# Shaping a minibinder against a DksA/TraR zinc finger protein

The surface covered by this 84-residue minibinder had two parts: a small patch on one helix, and a broader region where exposed hydrophobic side chains lay among charged ones. It belonged to a zinc finger DksA/TraR C4-type domain-containing protein from Actinomycetes. Nothing was measured at the bench; every structure and every outcome was computed.

Target sequence: MTSTVQDPIDLLRTSLEEQFQRSTDQLAELTVRSRQRSHGGYDHDTLAALIASARQAVSDTAHALRRMAEGSYGSCERCTADISLQRLEILPHARFCVPCQRRQTG

Starting binder sequence: SDEELKEWLKSRIKQLAAKLSGGNPKLIVPVMPQADMVVDNVFKRYKGLSKSSAINFVFEILIEDASSKKIGEIFKEIGKKLKQ

Predicted starting complex, target first:
């Protein structure tokens, strides 16, 4: 009988790895398009916004994966309280607990 | 079904974000990756959600964790329109 129970952190790592790979691939594609005269069919502002978004996703996922390797993933970076598993399952790259997140964005 | 509700919600968010942003890519582009991720993960975590519950839970998260005040206001307005 095979067990299907997985460590929640392993599931989150897999999700972050998939997001990192997809965002890295997208950034590479958009960078190539940014050097083409036609920009791959995008107007300048849309392409710039897409590149900025992809860079942010690469940064967020890389940061979370680094914290997993260091053993600090899941602790709020401001107050060190545990970030709930429910929050991390929805937002795997979350760096702050809910109270500290509210102070970041108002 | 859960899959039908998930895809409906993604489609409605995309439609309303485009309308509310006036087509501005600086507003549309950040909204959709965050919204898609939250919707996907909510439906992975929770099964059998009603339409009302899915809207409430997704938008509570999107508004709270929005990357800027303006993006949060867009999410608030989308959530309001979906509840009507």
């Amino acid at each position: 009988m095979t067990s299907t129970v997985q460590d929640p952190i392993d599931l989150l790592r897999t999700s972050l790895e998939e997001q990192f790979q997809r965002s890295t691939d997208q950034l590479a594609e958009l960078t190539v398009r940014s050097r083409q005269r036609s920009h791959g069919g995008y107007d300048h502002d849309t392409l710039a916004a897409l590149i900025a978004s992809a860079r942010q996703a690469v940064s967020d996922t890389a940061h979370a994966l680094r914290r997993m390797a260091e053993g600090s993933y899941g602790s709020c970076e401001r107050c060190t309280a545990d970030i709930s598993l429910q929050r991390l399952e929805i937002l795997p790259h979350a760096r702050f607990c809910v109270p500290c997140q509210r102070r970041q964005t108002g | 079904s859960d899959e039908e509700l998930k895809e409906w919600l993604k489609s409605r968010i995309k439609q309303l974000a485009a309308k509310l942003s006036g087509g501005n890519p600086k507003l549309i582009v950040p909204v959709m990756p965050q919204a898609d991720m939250v919707v996907d993960n909510v439906f992975k975590r929770y099964k059998g959600l009603s339409k009302s519950s899915a809207i409430n839970f997704v938008f509570e998260i999107l508004i709270e964790d929005a990357s800027s005040k303006k993006i949060g206001e867009i999410f608030k307005e989308i959530g309001k329109k979906l509840k009507q």

The binder's helix 2 ran from the target's helical patch (Asp45, Thr46, Ala49 and Leu50) to its Glu89 and Ile90. Binder helix 3 covered the target's Ile90 and Leu91 and formed salt bridges with its Arg87 and Arg102. Each step altered the current lead, the best design up to that point, and was judged against it.

## Around the target's Ile90 and Arg102

Step 1 combined V29E, V42F, E64D and D65K, and scored far below the starting design. No reliable binding pose emerged. Binder Asp65 had paired with target Arg87, so lysine may have turned attraction into repulsion, while Glu29 brought charge to a hydrophobic contact. The four effects could not be separated, and the starting design remained the lead.

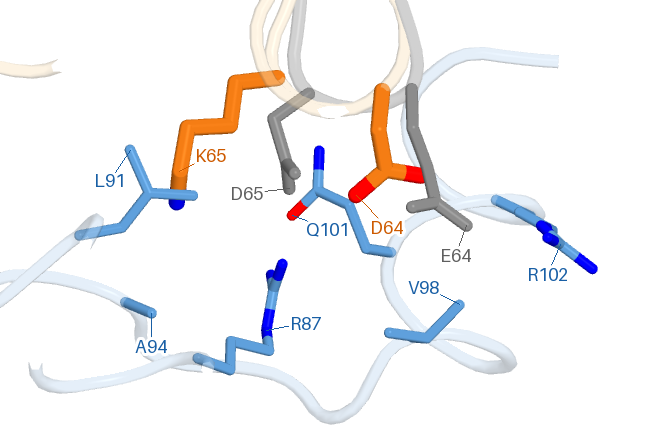
E64D and D65K, laid onto the earlier pose, with old side chains in gray, new ones in orange and target residues, including Arg87, Leu91 and Arg102, in blue. Dashes in these pictures mark polar contacts in a single prediction; the text goes by what most predictions agree on, which may be fewer bonds.

Step 2, N41R with F57D, also scored far below the current lead and was discarded. The binder's Asn41 had rested against target Ile90 and hydrogen-bonded to its backbone, whereas binder Phe57 had no lasting target contact. The variant could not be placed with confidence. Arginine may have been too long for that hydrogen bond, and aspartate may have unsettled helix 3.

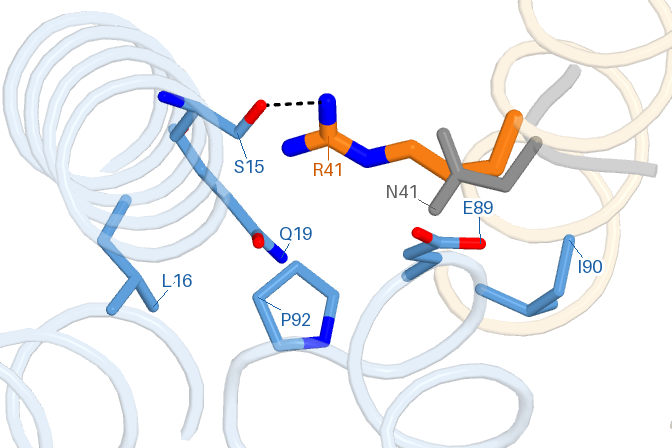
N41R beside the target's Gln19, Glu89, Ile90 and Pro92.

Step 3 paired M37Q with N41R and was expected to give a far weaker binder, so neither was kept. Binder Met37 had lain against target His93, but the variant again lacked a dependable pose. Suspicion fell on N41R, shared with the previous step, although it had not been tested alone.

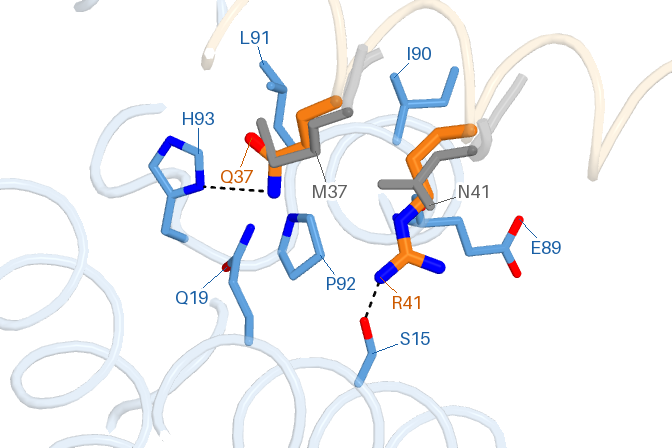
N41R and M37Q near the target's Gln19, Ile90 and His93.

In step 4, E64D alone scored above the starting design and became the current lead. Both glutamate and aspartate touched target Arg102 and formed a salt bridge with it, so the contacts did not explain the gain. Being one methylene shorter, aspartate may have given up less freedom of movement in making the same pairing.

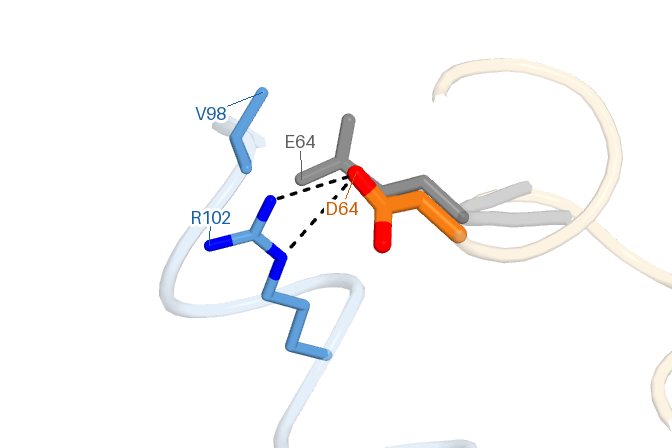
E64D with the target's Val98 and Arg102.

Step 5 made the single substitution N41H, which scored far below the current lead and was dropped. This change alone left the binder without a credible pose. Histidine can form hydrogen bonds, so polarity was apparently insufficient; the backbone of target Ile90 probably called for the particular reach and shape of asparagine's amide.

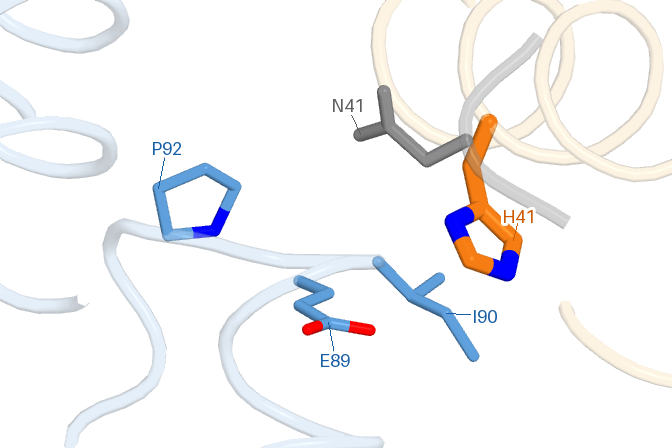
N41H next to the target's Glu89, Ile90 and Pro92.

## The helical patch and the rim of the interface

Step 6 introduced P25A and D64E, and the result was expected to be a far weaker binder. Binder Pro25 had sat against the target's Asp45 and Thr46, but alanine only grazed these and Ala49. Binder Glu64 kept the salt bridge to target Arg102 and also reached Val98. Undoing step 4 presumably explained part of the loss, and the looser contact at position 25 may have added to it. The lead stood.

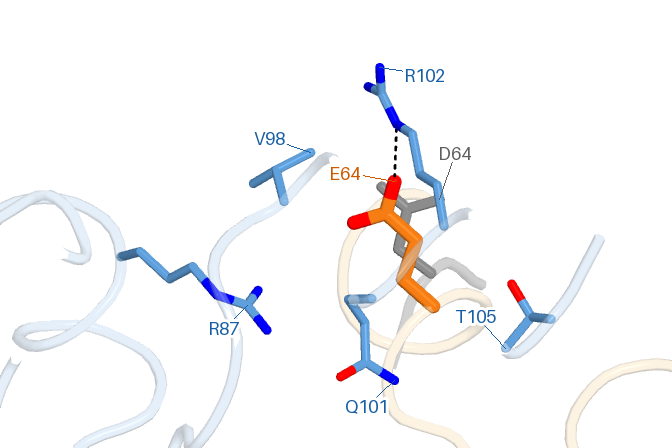
D64E among the target's Val98, Gln101 and Arg102.

With V29I and R45Y, step 7 scored about level with the current lead, which was retained. Isoleucine covered the target's Ala49 and Leu50 as valine had. Tyrosine stayed against target Glu89 without arginine's salt bridge, and the binder's neighboring Tyr46 gained packing and a hydrogen bond with target Gln86. The salt bridge thus seemed dispensable, or at least replaceable.

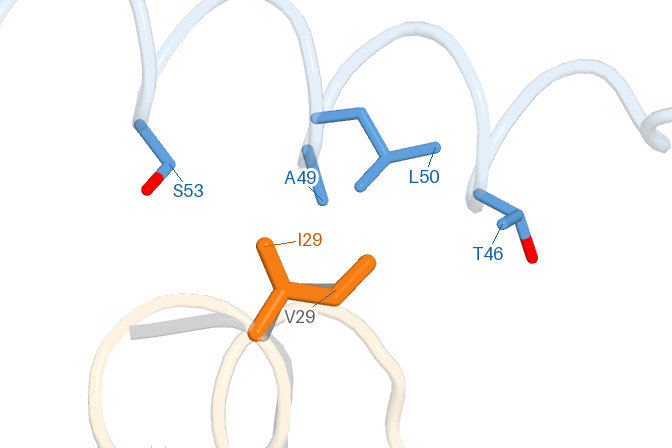
V29I facing the target's Thr46, Ala49, Leu50 and Ser53.

Step 8 brought together R45V, N56D, D64E and G79K; it scored below the current lead and was set aside. Binder Val45 touched target Glu89 without a salt bridge, binder Tyr46 again hydrogen-bonded to target Gln86, and binder positions 56 and 79 stayed clear of the interface. Glutamate at 64 still paired with target Arg102, yet step 4 made it a plausible source of the decline.

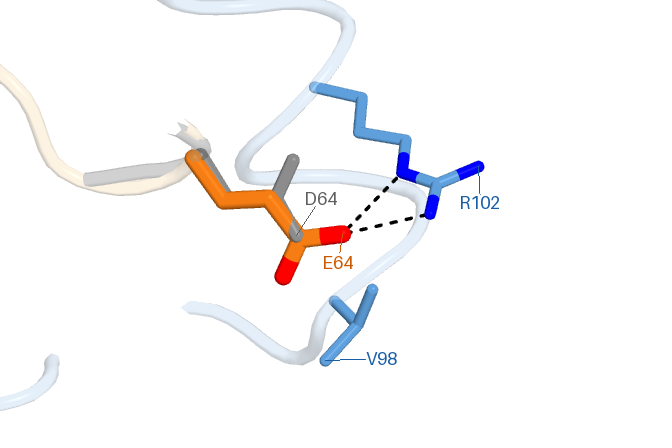
D64E beside the target's Val98 and Arg102.

V29Y and M37I, in step 9, gave what was expected to be a far weaker binder, and were not adopted. Tyrosine retained valine's partners and added packing on target Thr46 and a backbone hydrogen bond to Ser53, while binder Val38 reached target Leu91. However, binder Ile37 only brushed the target's Gln19, Ile90 and His93. Losing methionine's flexible reach to His93, or accommodating the large ring, may have outweighed the added contacts.

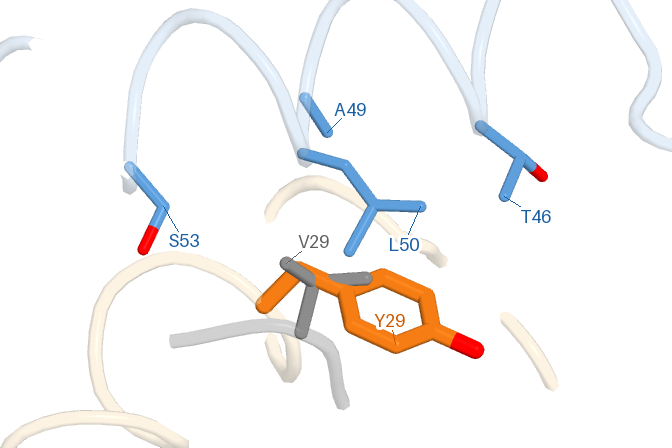
V29Y with the target's Thr46, Ala49, Leu50 and Ser53.

Step 10, G72Q, left the score essentially unchanged and was not carried forward. Glycine at this site in binder helix 4 had made no lasting contact, and glutamine just skimmed target Thr105, probably too lightly to matter.

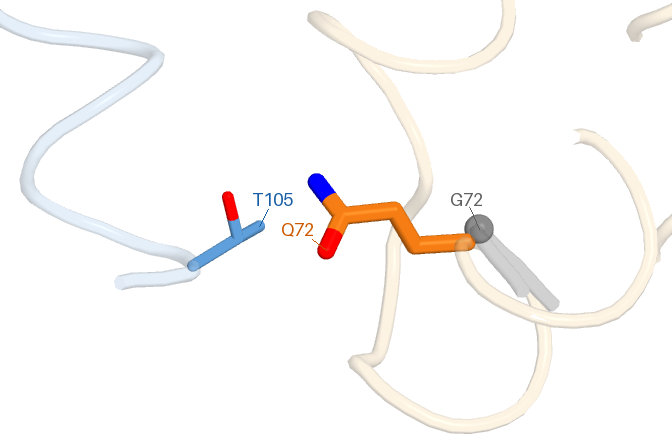
G72Q near the target's Thr105.

## The face over the target's Glu89, Ile90 and Leu91

Step 11 combined N24S, R45V, I61T and S67K, and scored above the current lead; all four were carried forward. Binder Val45 kept contact with target Glu89 without the salt bridge, and the smaller Thr61 still covered the target's Ile90 and Leu91. Binder loop positions 24 and 67 made no steady contact before or after. At the helical patch, binder Lys26 replaced Pro25 against the target's Asp45 and Thr46, and binder Val29 exchanged target Ala49 for Tyr42. This suggested a small shift in seating, though no single substitution could be credited.

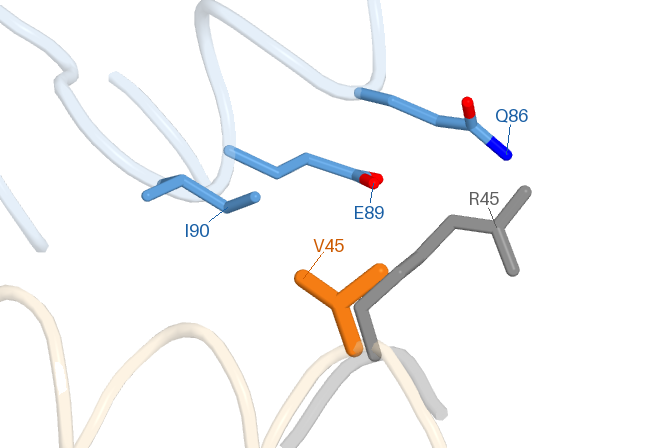
R45V beside the target's Gln86, Glu89 and Ile90.

Step 12 made M37Q, V38F, N41V and V42S along helix 2, and scored far below the current lead. In that lead, which stayed in place, binder Met37 lay against target Gln19, Val38 lightly touched target Ile90 and Leu91, and Asn41 and Val42 pressed on target Ile90. The variant had no trustworthy pose. Valine's side chain could not supply asparagine's hydrogen bond, a likely cause, though the altered packing may also have contributed.

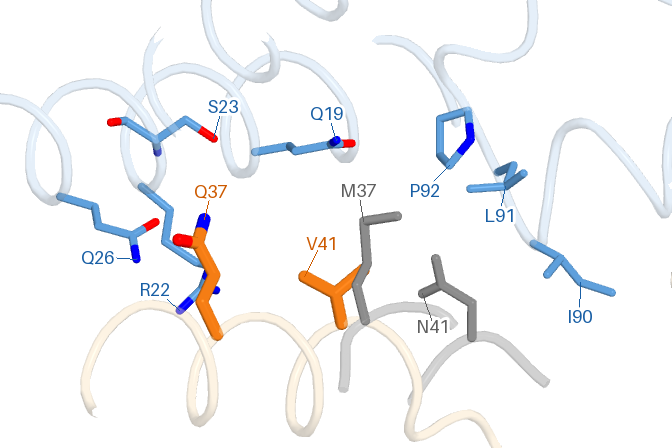
M37Q and N41V, laid onto the earlier pose, near the target's Gln19, Ile90 and Leu91.

## From the helical patch across to the target's arginines

In step 13, V29W and D64W produced a design expected to bind more weakly, and it was rejected. Binder Val29 had nestled against the target's Tyr42, Thr46 and Leu50, whereas tryptophan scarcely met Leu50. Binder Trp64 preserved a backbone hydrogen bond to target Gln101 and contact with Arg102, but lost the salt bridge. Bulk seemed a poor replacement for fit and charge.

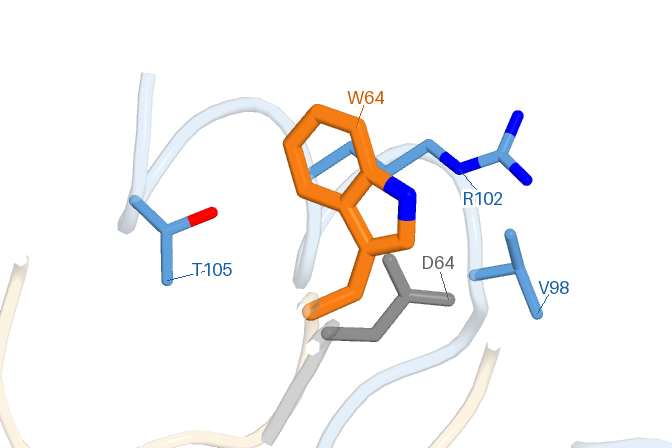
D64W with the target's Val98, Arg102 and Thr105.

Step 14, P25A with P33A, scored above the current lead and replaced it. Binder Ala25 settled against target Thr46, which proline had only grazed, and position 33 traded a faint contact with target Gln26 for one with Ser53. Binder Val29 returned from target Tyr42 to Ala49, and binder Lys26 left the patch. The binder's Met37 regained target His93, and its Lys67 formed a salt bridge with target Asp60.

Proline lacks the backbone NH used in helical hydrogen bonds, so the alanines may have let helix 2 lie more regularly. P25A had also appeared in the unfavorable step 6, a reminder that a substitution had to be read together with its companions and background.

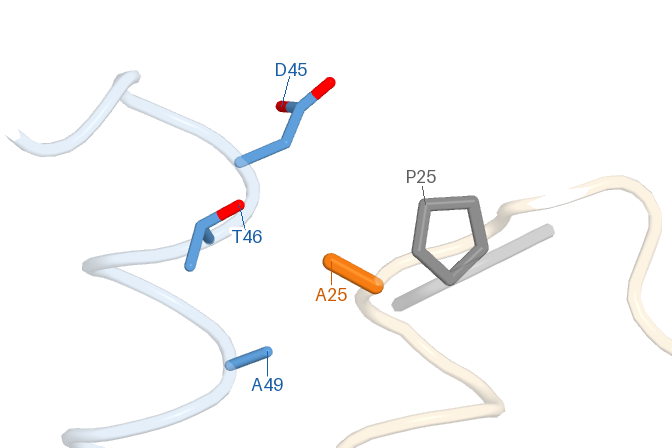
P25A facing the target's Asp45, Thr46 and Ala49.

P30A, M37Q, T61I and D64E made up step 15, which scored far below the current lead and was not kept. Binder position 30 remained off the interface, and Ile61 covered the same target residues as threonine. Binder Gln37 swapped packing on target His93 for hydrogen bonds to it and Gln19. Binder Glu64 held the salt bridge to target Arg102, but shifted its packing to Val98 and lost the backbone hydrogen bond to Gln101. The changes at 37 and 64 were plausible causes, despite added packing by the binder's Ala25 and Val45.

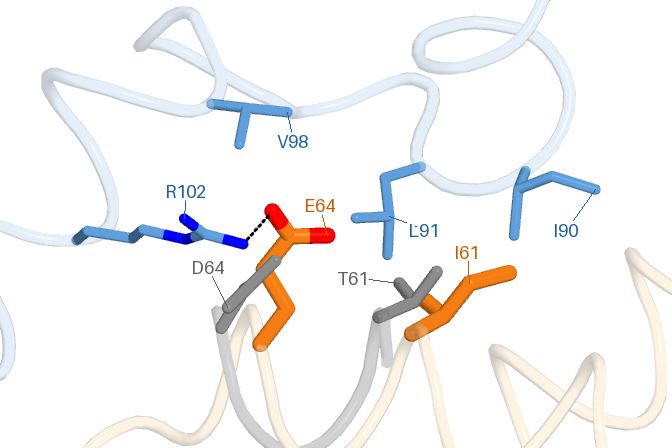
D64E and T61I with the target's Ile90, Leu91, Val98 and Arg102.

Step 16 introduced A25R, V29I, V38L and D65M, and was expected to yield a far weaker binder. Binder Arg25 gained a salt bridge to target Asp43 and a hydrogen bond to Thr46, while the binder's Ile29 and Leu38 added packing on target Thr46 and Ile90, respectively. Binder Met65 kept target Leu91 but lost the Arg87 salt bridge and the Gln101 contact. Removing that arginine's partner was a likely, though unisolated, cause. The lead was unchanged.

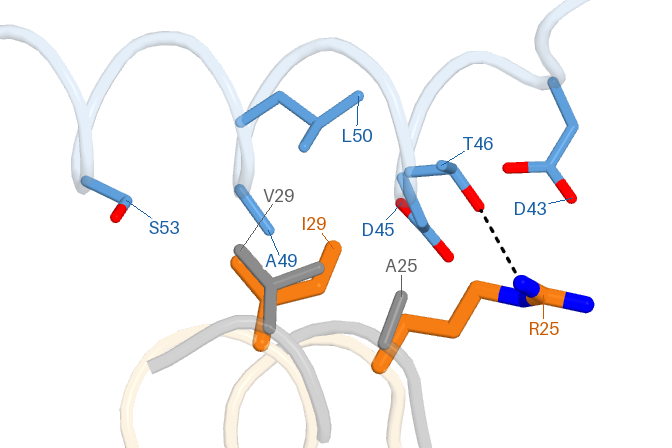
V29I and A25R along the target's Asp43, Thr46, Ala49 and Leu50.

With N41M and D64K, step 17 scored far below the current lead and was discarded. No convincing pose remained. Methionine could not reproduce asparagine's hydrogen bond to target Ile90, and lysine put a positive charge where aspartate had paired with target Arg102. Either change might have disrupted the interface.

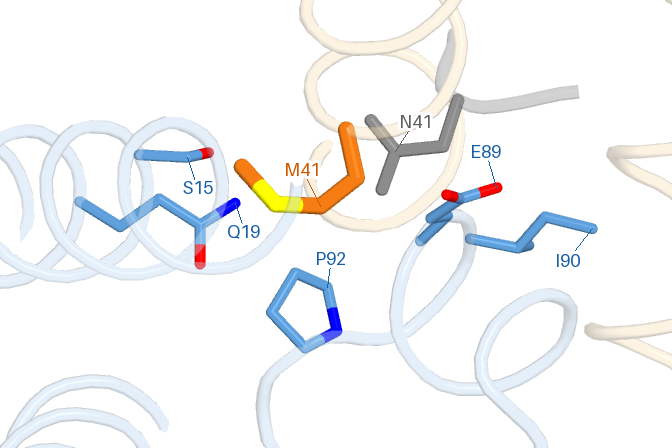
N41M near the target's Gln19, Glu89, Ile90 and Pro92.

## The interface as a whole

The best design was that of step 14, carrying N24S, P25A, P33A, R45V, I61T, E64D and S67K. It scored far above the starting design, and its interface was predicted with confidence.

Final binder sequence: SDEELKEWLKSRIKQLAAKLSGGSAKLIVPVMAQADMVVDNVFKVYKGLSKSSAINFVFETLIDDAKSKKIGEIFKEIGKKLKQ

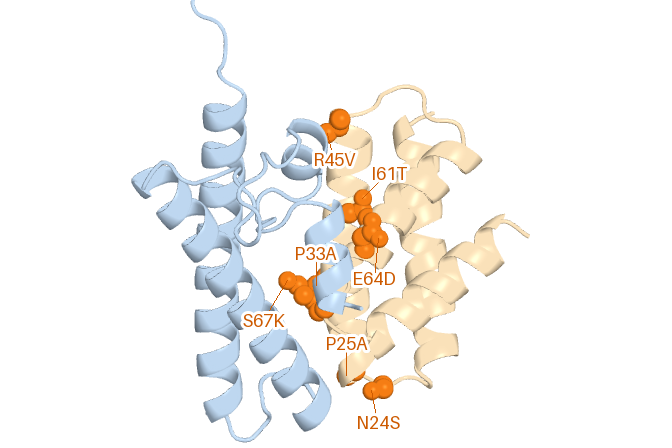
The final complex, with the target in pale blue, the binder in pale orange and side chains that differ from the start as orange spheres.

The predictions favored a binder centered on the target's Ile90 and Leu91. The clearest preference was for asparagine at binder position 41, hydrogen-bonded to the target backbone, with the binder's modestly sized Val42 and Thr61 packed nearby. Acidic side chains suited the target's arginines: binder Asp65 met Arg87, and binder Glu60 and Asp64 met Arg102, with aspartate preferred to glutamate at 64.

At the helical patch, the favored design used small hydrophobic residues, Ala25 and Val29, while its flexible Met37 reached target His93. Around the rim, binder Val45 touched target Glu89, binder Tyr46 hydrogen-bonded to target Gln86, and binder Lys67 lay on target Gln56 and paired with Asp60.

The predictions argued against replacing binder Asn41 or lengthening Asp64. On the less certain evidence of combined substitutions, they also disfavored removing the negative charge at binder position 64 or 65, placing a charged or aromatic side chain at 29, and exchanging Met37 for a polar or branched residue.